Side-chain swaps in a minibinder against an Umezawaea anti-sigma factor antagonist

The starting design was a 63-residue minibinder that laid two helices against a mostly helical face of its target, an anti-sigma factor antagonist from Umezawaea. All structures and binding changes described here were computed, not measured.

Target sequence, possibly one domain of the protein: MSEGSATPNTAVITTEYRGDVPVVHCSGEVDMLSAAELGEEFDRLLESGPPAVVIDLGEVAFFGSSGISALVDAQKGADGHGIRLAVVTKGRPVLRPLESTLVDRVLTLCATVDEALEATARPDDAVSR

Starting binder sequence: SHLTTEELIAARARKIPELQRRVAADPGDEELVAELRLLQEVHARVRRGARESRRRAARGANN

Predicted complex (target, then binder):
Amino acid sequence: MSEGSATPNTAVITTEYRGDVPVVHCSGEVDMLSAAELGEEFDRLLESGPPAVVIDLGEVAFFGSSGISALVDAQKGADGHGIRLAVVTKGRPVLRPLESTLVDRVLTLCATVDEALEATARPDDAVSR
Amino acid sequence: SHLTTEELIAARARKIPELQRRVAADPGDEELVAELRLLQEVHARVRRGARESRRRAARGANN
């Protein structure tokens, strides 16, 4: 009974690692509480000093002002730590509010996690000799 | 290459009255009304976050 009626009212946030890069997967509806949880997880990850962090919003169904503010804060935190941040989004629930608020202009936006991992990898002198 | 945080704050502040005029001209456009509300909320929250960060830095310098 309770399980049959329980669609997620809040986002589910999980973190996996691709090499040394944490990828934070967020799905469902990002409200004030889950935006705070996302921010806390991101702050924790920044303190561990990874080369980059990816926030995957590809499965987010709703993304309001709290979520956008969390991404603004995340970008500021990443900049302050010298850590690259990329955000994965495919659909309108996240893209439209980012574009409407001009927050897309401060973020590195990618369509896939693989693209985000490439975008945050520093192109350096790893060119074949 | 991209705008700074301060430049984006100013850009949002300029965009708000433009959207307000468009909403006034077409108040039945629900998507436009929602866009204005969201922009106003984000602008206010970003400014509150900036003020809070400055207060924390000042507290850290204060014995």
């Amino acid at each position: 009974m309770s399980e049959g009626s329980a669609t997620p009212n809040t986002a589910v946030i999980t973190t996996e690692y691709r090499g040394d890069v944490p990828v934070v997967h967020c799905s469902g509806e990002v409200d004030m509480l889950s935006a705070a949880e996302l921010g806390e997880e991101f702050d924790r990850l920044l303190e561990s000093g990874p080369p980059a962090v990816v926030i995957d919003l590809g499965e987010v169904a709703f993304f309001g002002s709290s979520g956008i503010s969390a991404l603004v804060d995340a970008q500021k935190g990443a900049d302050g730590h010298g850590i690259r941040l990329a955000v994965v989004t495919k659909g309108r629930p996240v893209l439209r509010p980012l574009e409407s608020t001009l927050v897309d202009r401060v973020l590195t936006l990618c369509a896939t996690v693989d693209e985000a991992l490439e975008a945050t990898a520093r192109p350096d002198d790893a060119v074949s000799r | 290459s991209h705008l700074t945080t301060e430049e984006l704050i100013a850009a949002r502040a300029r965009k708000i009255p433009e959207l307000q005029r468009r909403v006034a001209a077409d108040p039945g456009d629900e998507e436009l009304v929602a866009e204005l509300r969201l922009l106003q909320e984000v602008h206010a929250r970003v400014r509150r976050g900036a003020r809070e960060s400055r207060r924390r830095a000042a507290r850290g310098a204060n014995n």

On the binder's first helix, L8 rested against target R105 and V106, while R12 and K15 hydrogen-bonded to the target backbone at T101 and S100, respectively. On the second helix, E31 formed a salt bridge with target R96, and E35 lay against target S100. Binder L38, L39 and V42 gathered around target T101, with V42 also reaching target I68. Farther along, binder E41 and R45 hydrogen-bonded to target S65 and S69, respectively. Each step below altered the best binder so far, called the parent, and was compared with it.

Step 1, K15R, was predicted to be deleterious. The lysine on the first helix had donated a hydrogen bond to the backbone of target S100, whereas the arginine found no stable partner. Since the charge was unchanged, the site probably depended on lysine's reach and compact tip.

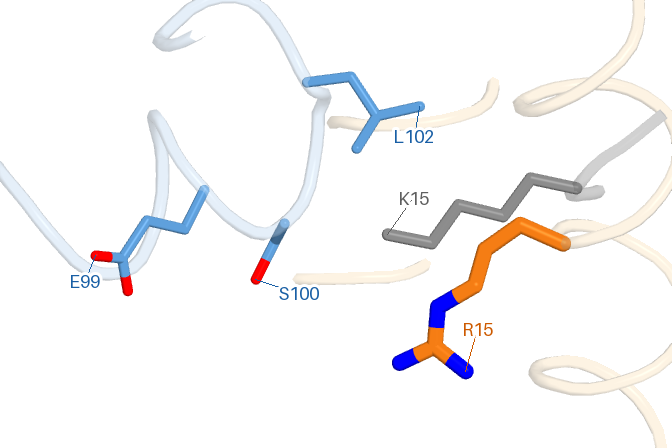
Binder swap K15R beside target E99, S100 and L102, with the old side chain in gray, the new one in orange and target residues in blue. These views use one predicted model apiece and draw its polar contacts as dashes; the text goes by what most predictions agree on, which may be fewer bonds.

Step 2, H2E/E41T, scored about level with the parent. In the binder's N-terminal loop, glutamate lost the histidine's glancing contact with target R105. On the second helix, T41 stayed against target S65 but gave up the hydrogen bond, suggesting that this bond contributed little. Neither swap was kept.

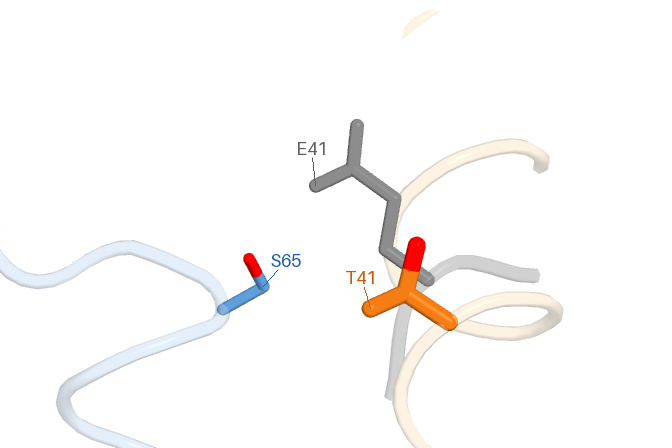
Binder swap E41T beside target S65.

In step 3, L8Y/L38F made the design far less likely to bind, by the model. Binder L8 had lain against target R105 and V106, and L38 against target G64, S65, P97 and T101. The variant could not be placed reliably. One or both aromatic rings may have been too bulky, but their effects could not be separated.

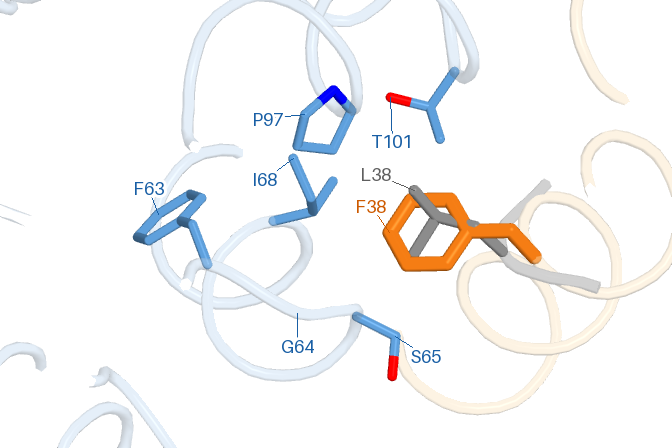
Binder swap L38F among target F63, G64, S65, I68, P97 and T101.

Step 4, H2D/K15T, scored far below the parent, and its position on the target was uncertain. Threonine was probably too short to reproduce the bond from K15 to the backbone of target S100. An acidic residue at binder position 2 had been tolerated in step 2, which pointed toward K15T without isolating it.

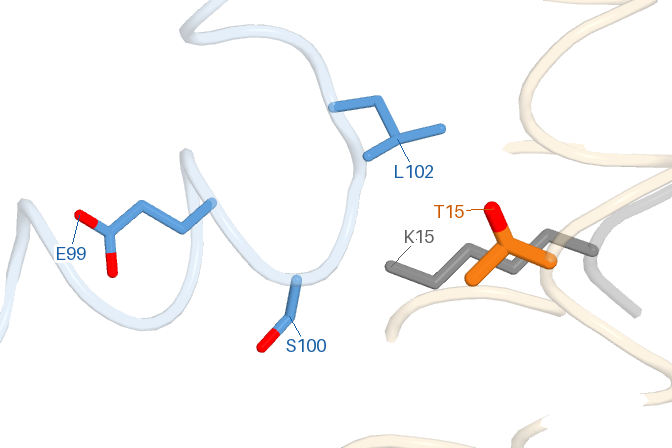
Binder swap K15T near target E99, S100 and L102.

The step 5 variant, K15L/V42Q, was predicted to bind much more weakly. No dependable arrangement of the complex emerged. A leucine side chain cannot hydrogen-bond to target S100, and glutamine put a longer, polar group where valine had fitted against target I68 and T101. Either change could have caused the decline.

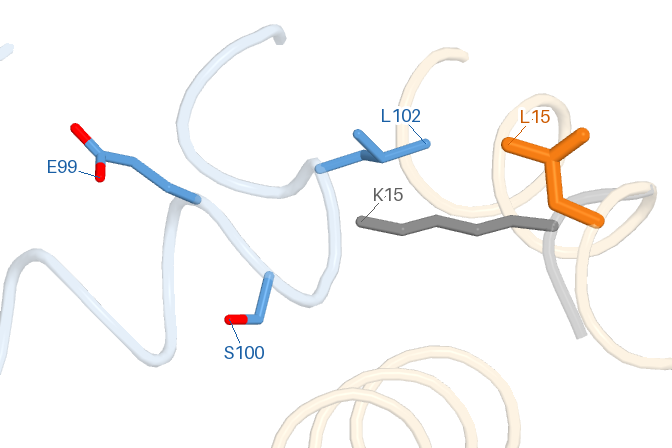
Binder swap K15L near target E99, S100 and L102, with the variant laid onto the earlier design's pose.

Step 6, L38T, was predicted to be beneficial. The leucine on the second helix had contacted target G64, S65, P97 and T101; threonine kept S65 and T101, left G64 and P97, and reached I68. A small side chain bearing both a methyl and a hydroxyl may have suited this partly polar patch better, although no new hydrogen bond appeared. The variant became the parent.

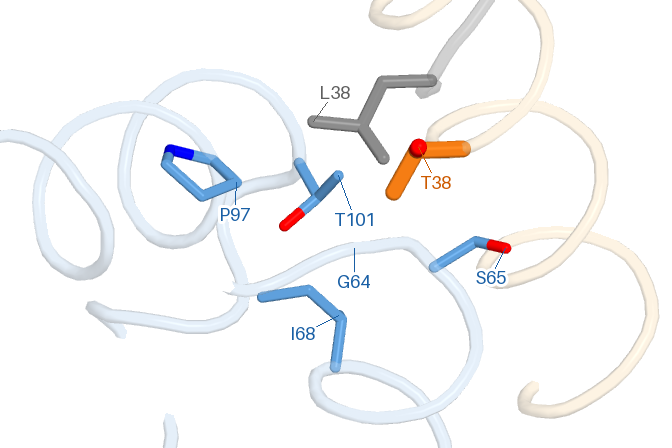
Binder swap L38T among target G64, S65, I68, P97 and T101.

Step 7, L8M/R45P, scored below the new parent. Binder L8 had touched target L102 and R105, whereas methionine lay against V72, L102, V103 and V106. Proline lost the arginine's hydrogen bond to target S69 and the salt bridge it made with target D73 in this parent. The binder also shifted: its L3 gained a backbone hydrogen bond with target R105, V42 met target S65, and T38 left target I68. The missing polar contacts and proline's tendency to disrupt helices were plausible causes, but neither swap was tested alone.

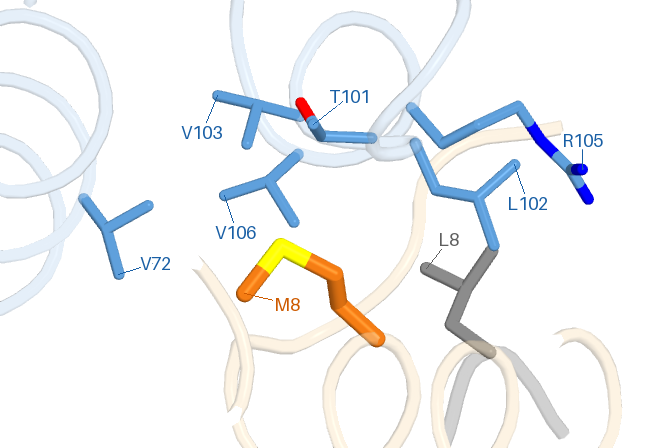
Binder swap L8M among target V72, T101, L102, V103, R105 and V106.

With L8I/R56E in step 8, the design was less likely to bind, by the model. Isoleucine kept contact with target R105 but lost L102. On the second helix, R56E removed a positive charge from the vicinity of target K76 without forming a lasting contact. Any relief of repulsion may have been outweighed by a poorer fit of the beta-branched isoleucine.

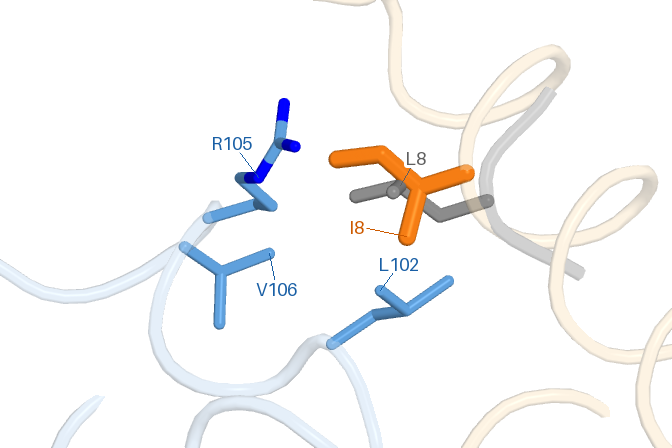
Binder swap L8I beside target L102, R105 and V106.

Step 9, A11N/E41I, was predicted to be strongly deleterious, and the variant had no trustworthy placement. In the parent, A11 on the first helix only grazed target L102, and E41 had no persistent partner, so lost contacts did not explain the result. Crowding of the hydrophobic L102 by a larger, polar asparagine was one possibility.

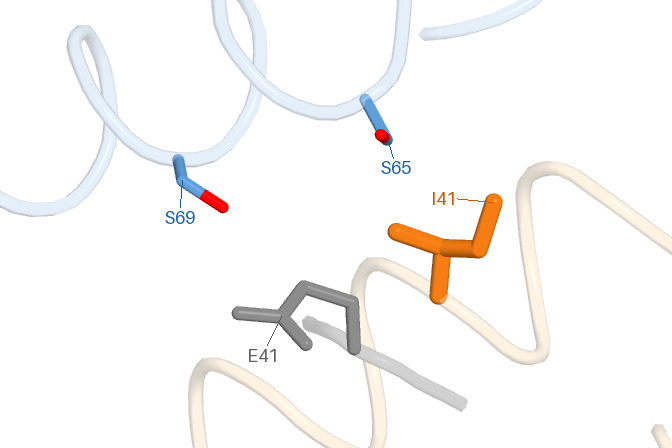
Binder swap E41I near target S65 and S69.

In step 10, L8I/E31H scored far below the parent. The complex could not be modelled with confidence. Binder E31 had formed a salt bridge with target R96, which histidine could not be expected to replace. That loss may have compounded the reduced contact with target L102 seen for isoleucine in step 8.

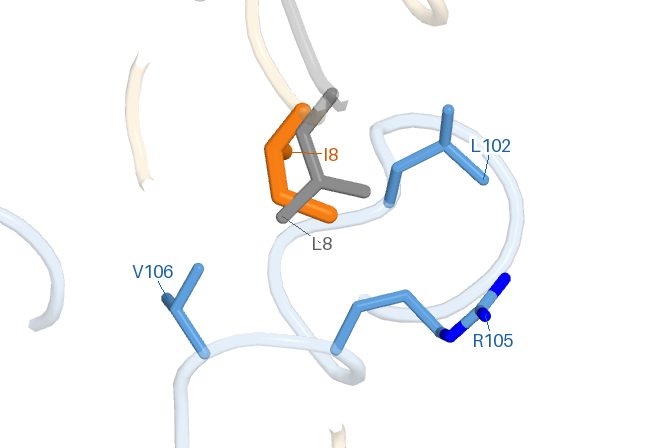
Binder swap L8I with target L102, R105 and V106.

Step 11, R45N, gave a design predicted to bind more weakly. The arginine had lain along target S69 and D73, hydrogen-bonding to the serine and pairing with the aspartate's charge. Asparagine only brushed S69, and binder T38 lost contact with target I68. Although polar, the new side chain was apparently too short to engage D73.

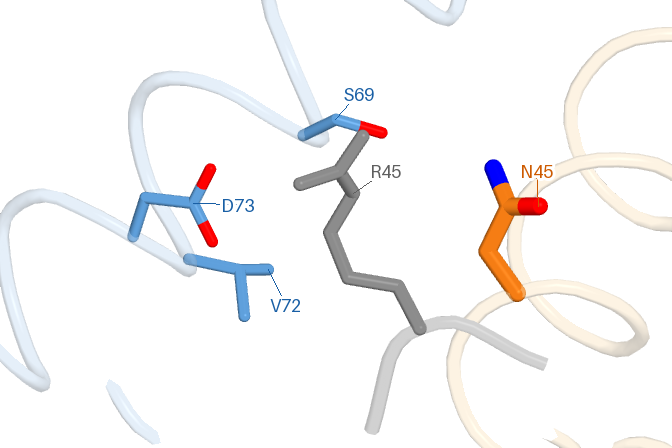
Binder swap R45N facing target S69, V72 and D73.

Step 12, R45H, gave a design predicted to bind much more tightly. Histidine stayed against target S69, without the hydrogen bond there, and replaced the salt bridge to target D73 with a hydrogen bond. Binder V42 gained contact with target S65, while T38 again lost target I68. The ring may have reached D73 where asparagine could not, with less flexibility to give up than arginine, although the contacts did not fully explain so large a gain. The parent now carried L38T/R45H.

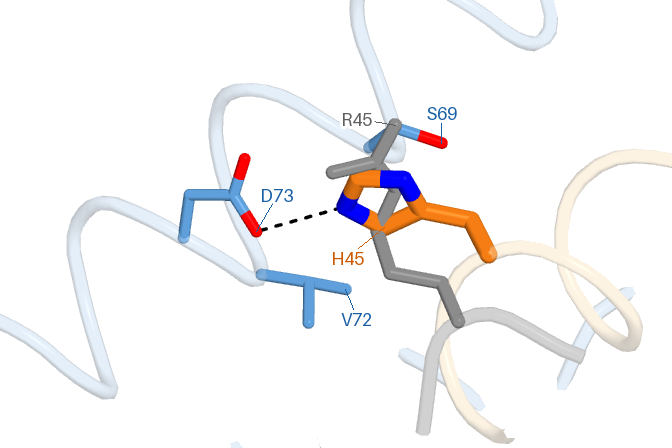
Binder swap R45H facing target S69, V72 and D73.

Step 13, H2K, was predicted to be neutral and was not retained. The loop histidine had no regular partner in this parent, and lysine merely skimmed target R105 and V106, presumably too lightly to matter.

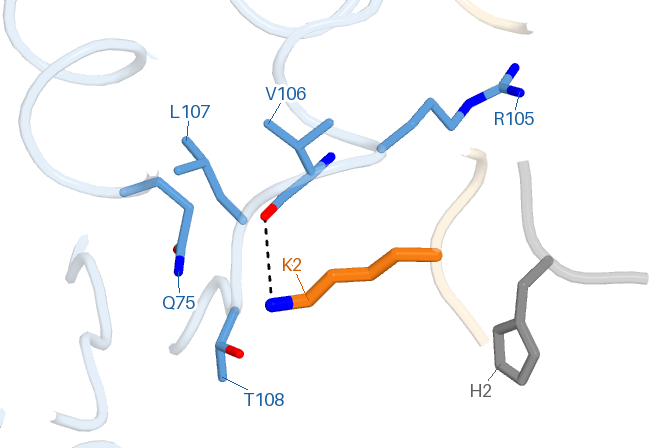
Binder swap H2K near target Q75, R105, V106, L107 and T108, with the old binder laid onto the new pose.

In step 14, R12Q/S53D scored above the parent. Glutamine preserved the first helix's hydrogen bond to the backbone of target T101. On the second helix, aspartate turned the serine's hydrogen bond with target K76 into a salt bridge. Binder H2 also settled against target V106 and L107, bonding to the latter's backbone, while binder L8 lost target R105. Both swaps made the binder less positive, which may have suited a target face bearing K76, R96 and R105. Neither could be credited alone, and both were carried forward.

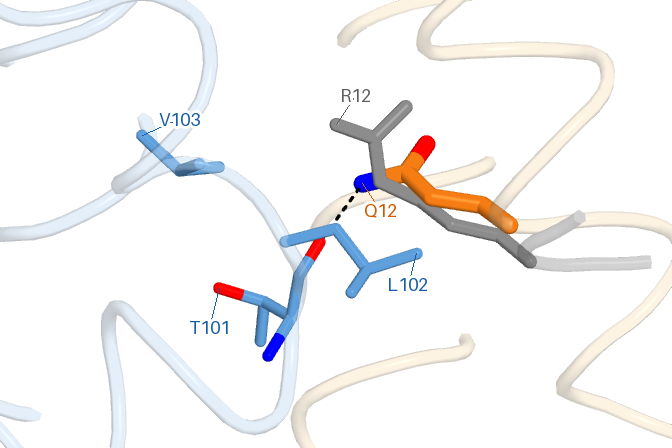
Binder swap R12Q beside target T101, L102 and V103.

Step 15, V46A/D53P, left the design about as likely to bind, by the model. On the second helix, alanine lost the valine's contact with target V72 and proline lost the salt bridge with target K76; elsewhere, binder L8 gained target V103. The lost contacts therefore seemed dispensable or compensated, which cautioned against attributing step 14 to the salt bridge alone. The parent was unchanged.

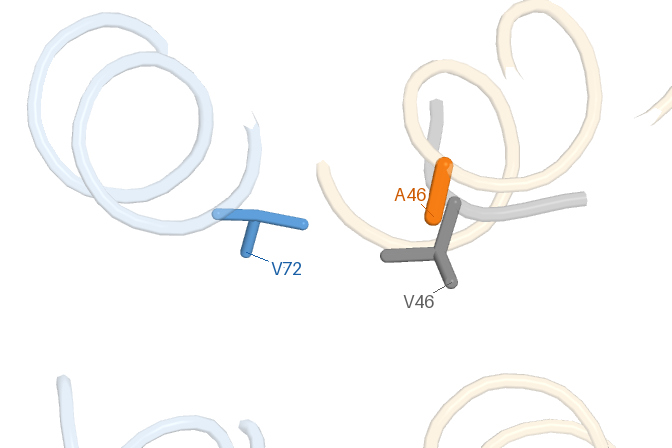
Binder swap V46A beside target V72.

Step 16, E41T, was predicted to be neutral and was not adopted. As in step 2, threonine maintained contact with target S65 without the glutamate's hydrogen bond. Made alone, the swap supported the inference that this bond added little, perhaps because water could satisfy the same groups.

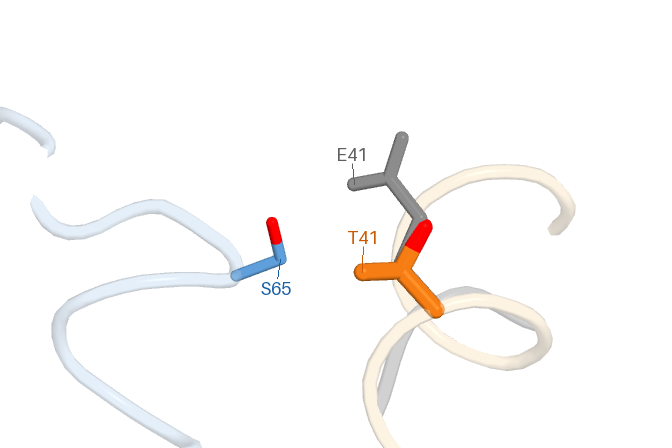
Binder swap E41T next to target S65.

Step 17, H2T, scored about the same as the parent. The histidine had lain along target V106, L107 and T108, hydrogen-bonding to T108 and to the backbone of V106 and L107. Threonine made only a faint contact with target R105, while binder L8 picked up target V103. The histidine's extensive contacts thus appeared to be worth little, as can happen at a mobile chain end. The parent kept H2.

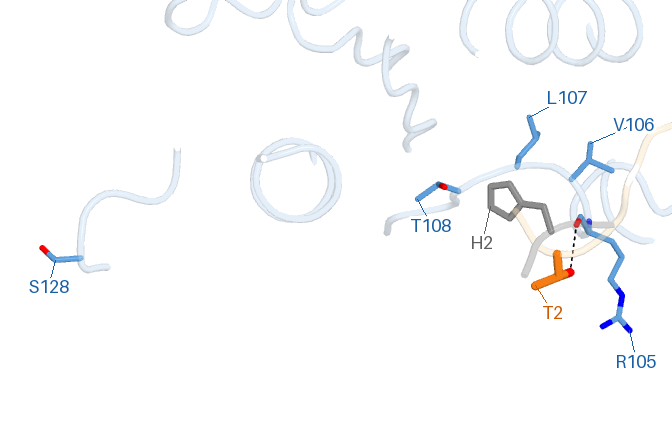
Binder swap H2T near target R105, V106, L107, T108 and S128.

In step 18, E35D left predicted binding essentially unchanged. The shorter acid on the second helix stayed against target S100 and added a salt bridge with target R96. Binder K15 also came to rest against S100, and binder E31 against R96. The new charge pair may only have repaid the cost of shedding water, and the swap was not kept.

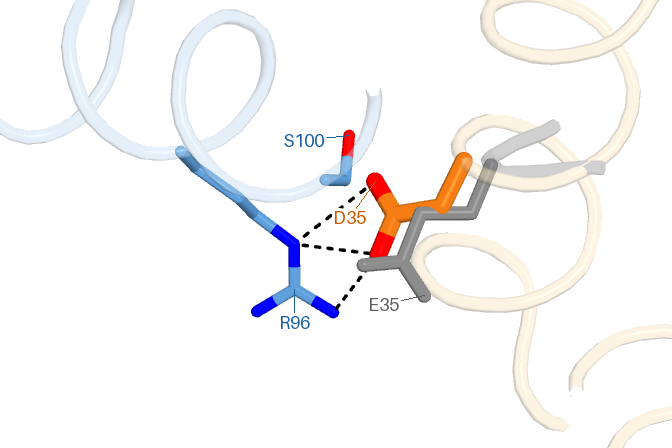
Binder swap E35D beside target R96 and S100.

The best design was the one from step 14, carrying R12Q/L38T/R45H/S53D. It scored far above the starting design, and its interface was predicted with confidence.

Final binder sequence: SHLTTEELIAAQARKIPELQRRVAADPGDEELVAELRTLQEVHAHVRRGAREDRRRAARGANN

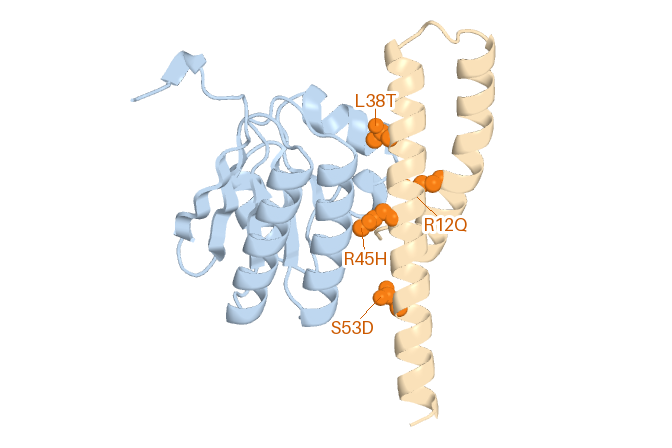
The whole final complex, with the target in pale blue, the binder in pale orange and the side chains that differ from the start as orange spheres.

Against this target, the predictions favored compact side chains where the binder's second helix met target S65, S69 and D73. The clearest preferences, each isolated by a single swap, were histidine at binder position 45, within hydrogen-bonding reach of D73, and threonine at position 38, against S65. Beside them, binder L39 and V42 supplied nonpolar contact around target T101 and I68, although neither was varied alone. On the first helix, the favored arrangement had lysine at 15 and a hydrogen-bond donor at 12 engaging the target backbone at S100 and T101, with leucine at 8 against target L102 and V106. Binder Q12 and D53 were favored as a pair. Binder positions 2, 35 and 41 tolerated single swaps, and 46 and 53 a joint one, even as contacts came and went.

The predictions disfavored arginine at binder position 15 and asparagine at 45. On the less certain evidence of paired swaps, they also argued against aromatic rings at 8 and 38, isoleucine or methionine at 8, threonine or leucine at 15, histidine at 31, glutamine at 42, proline at 45, and A11N/E41I. Overall, they favored side chains of the right size and reach at the center of the interface over extra contacts at its edges.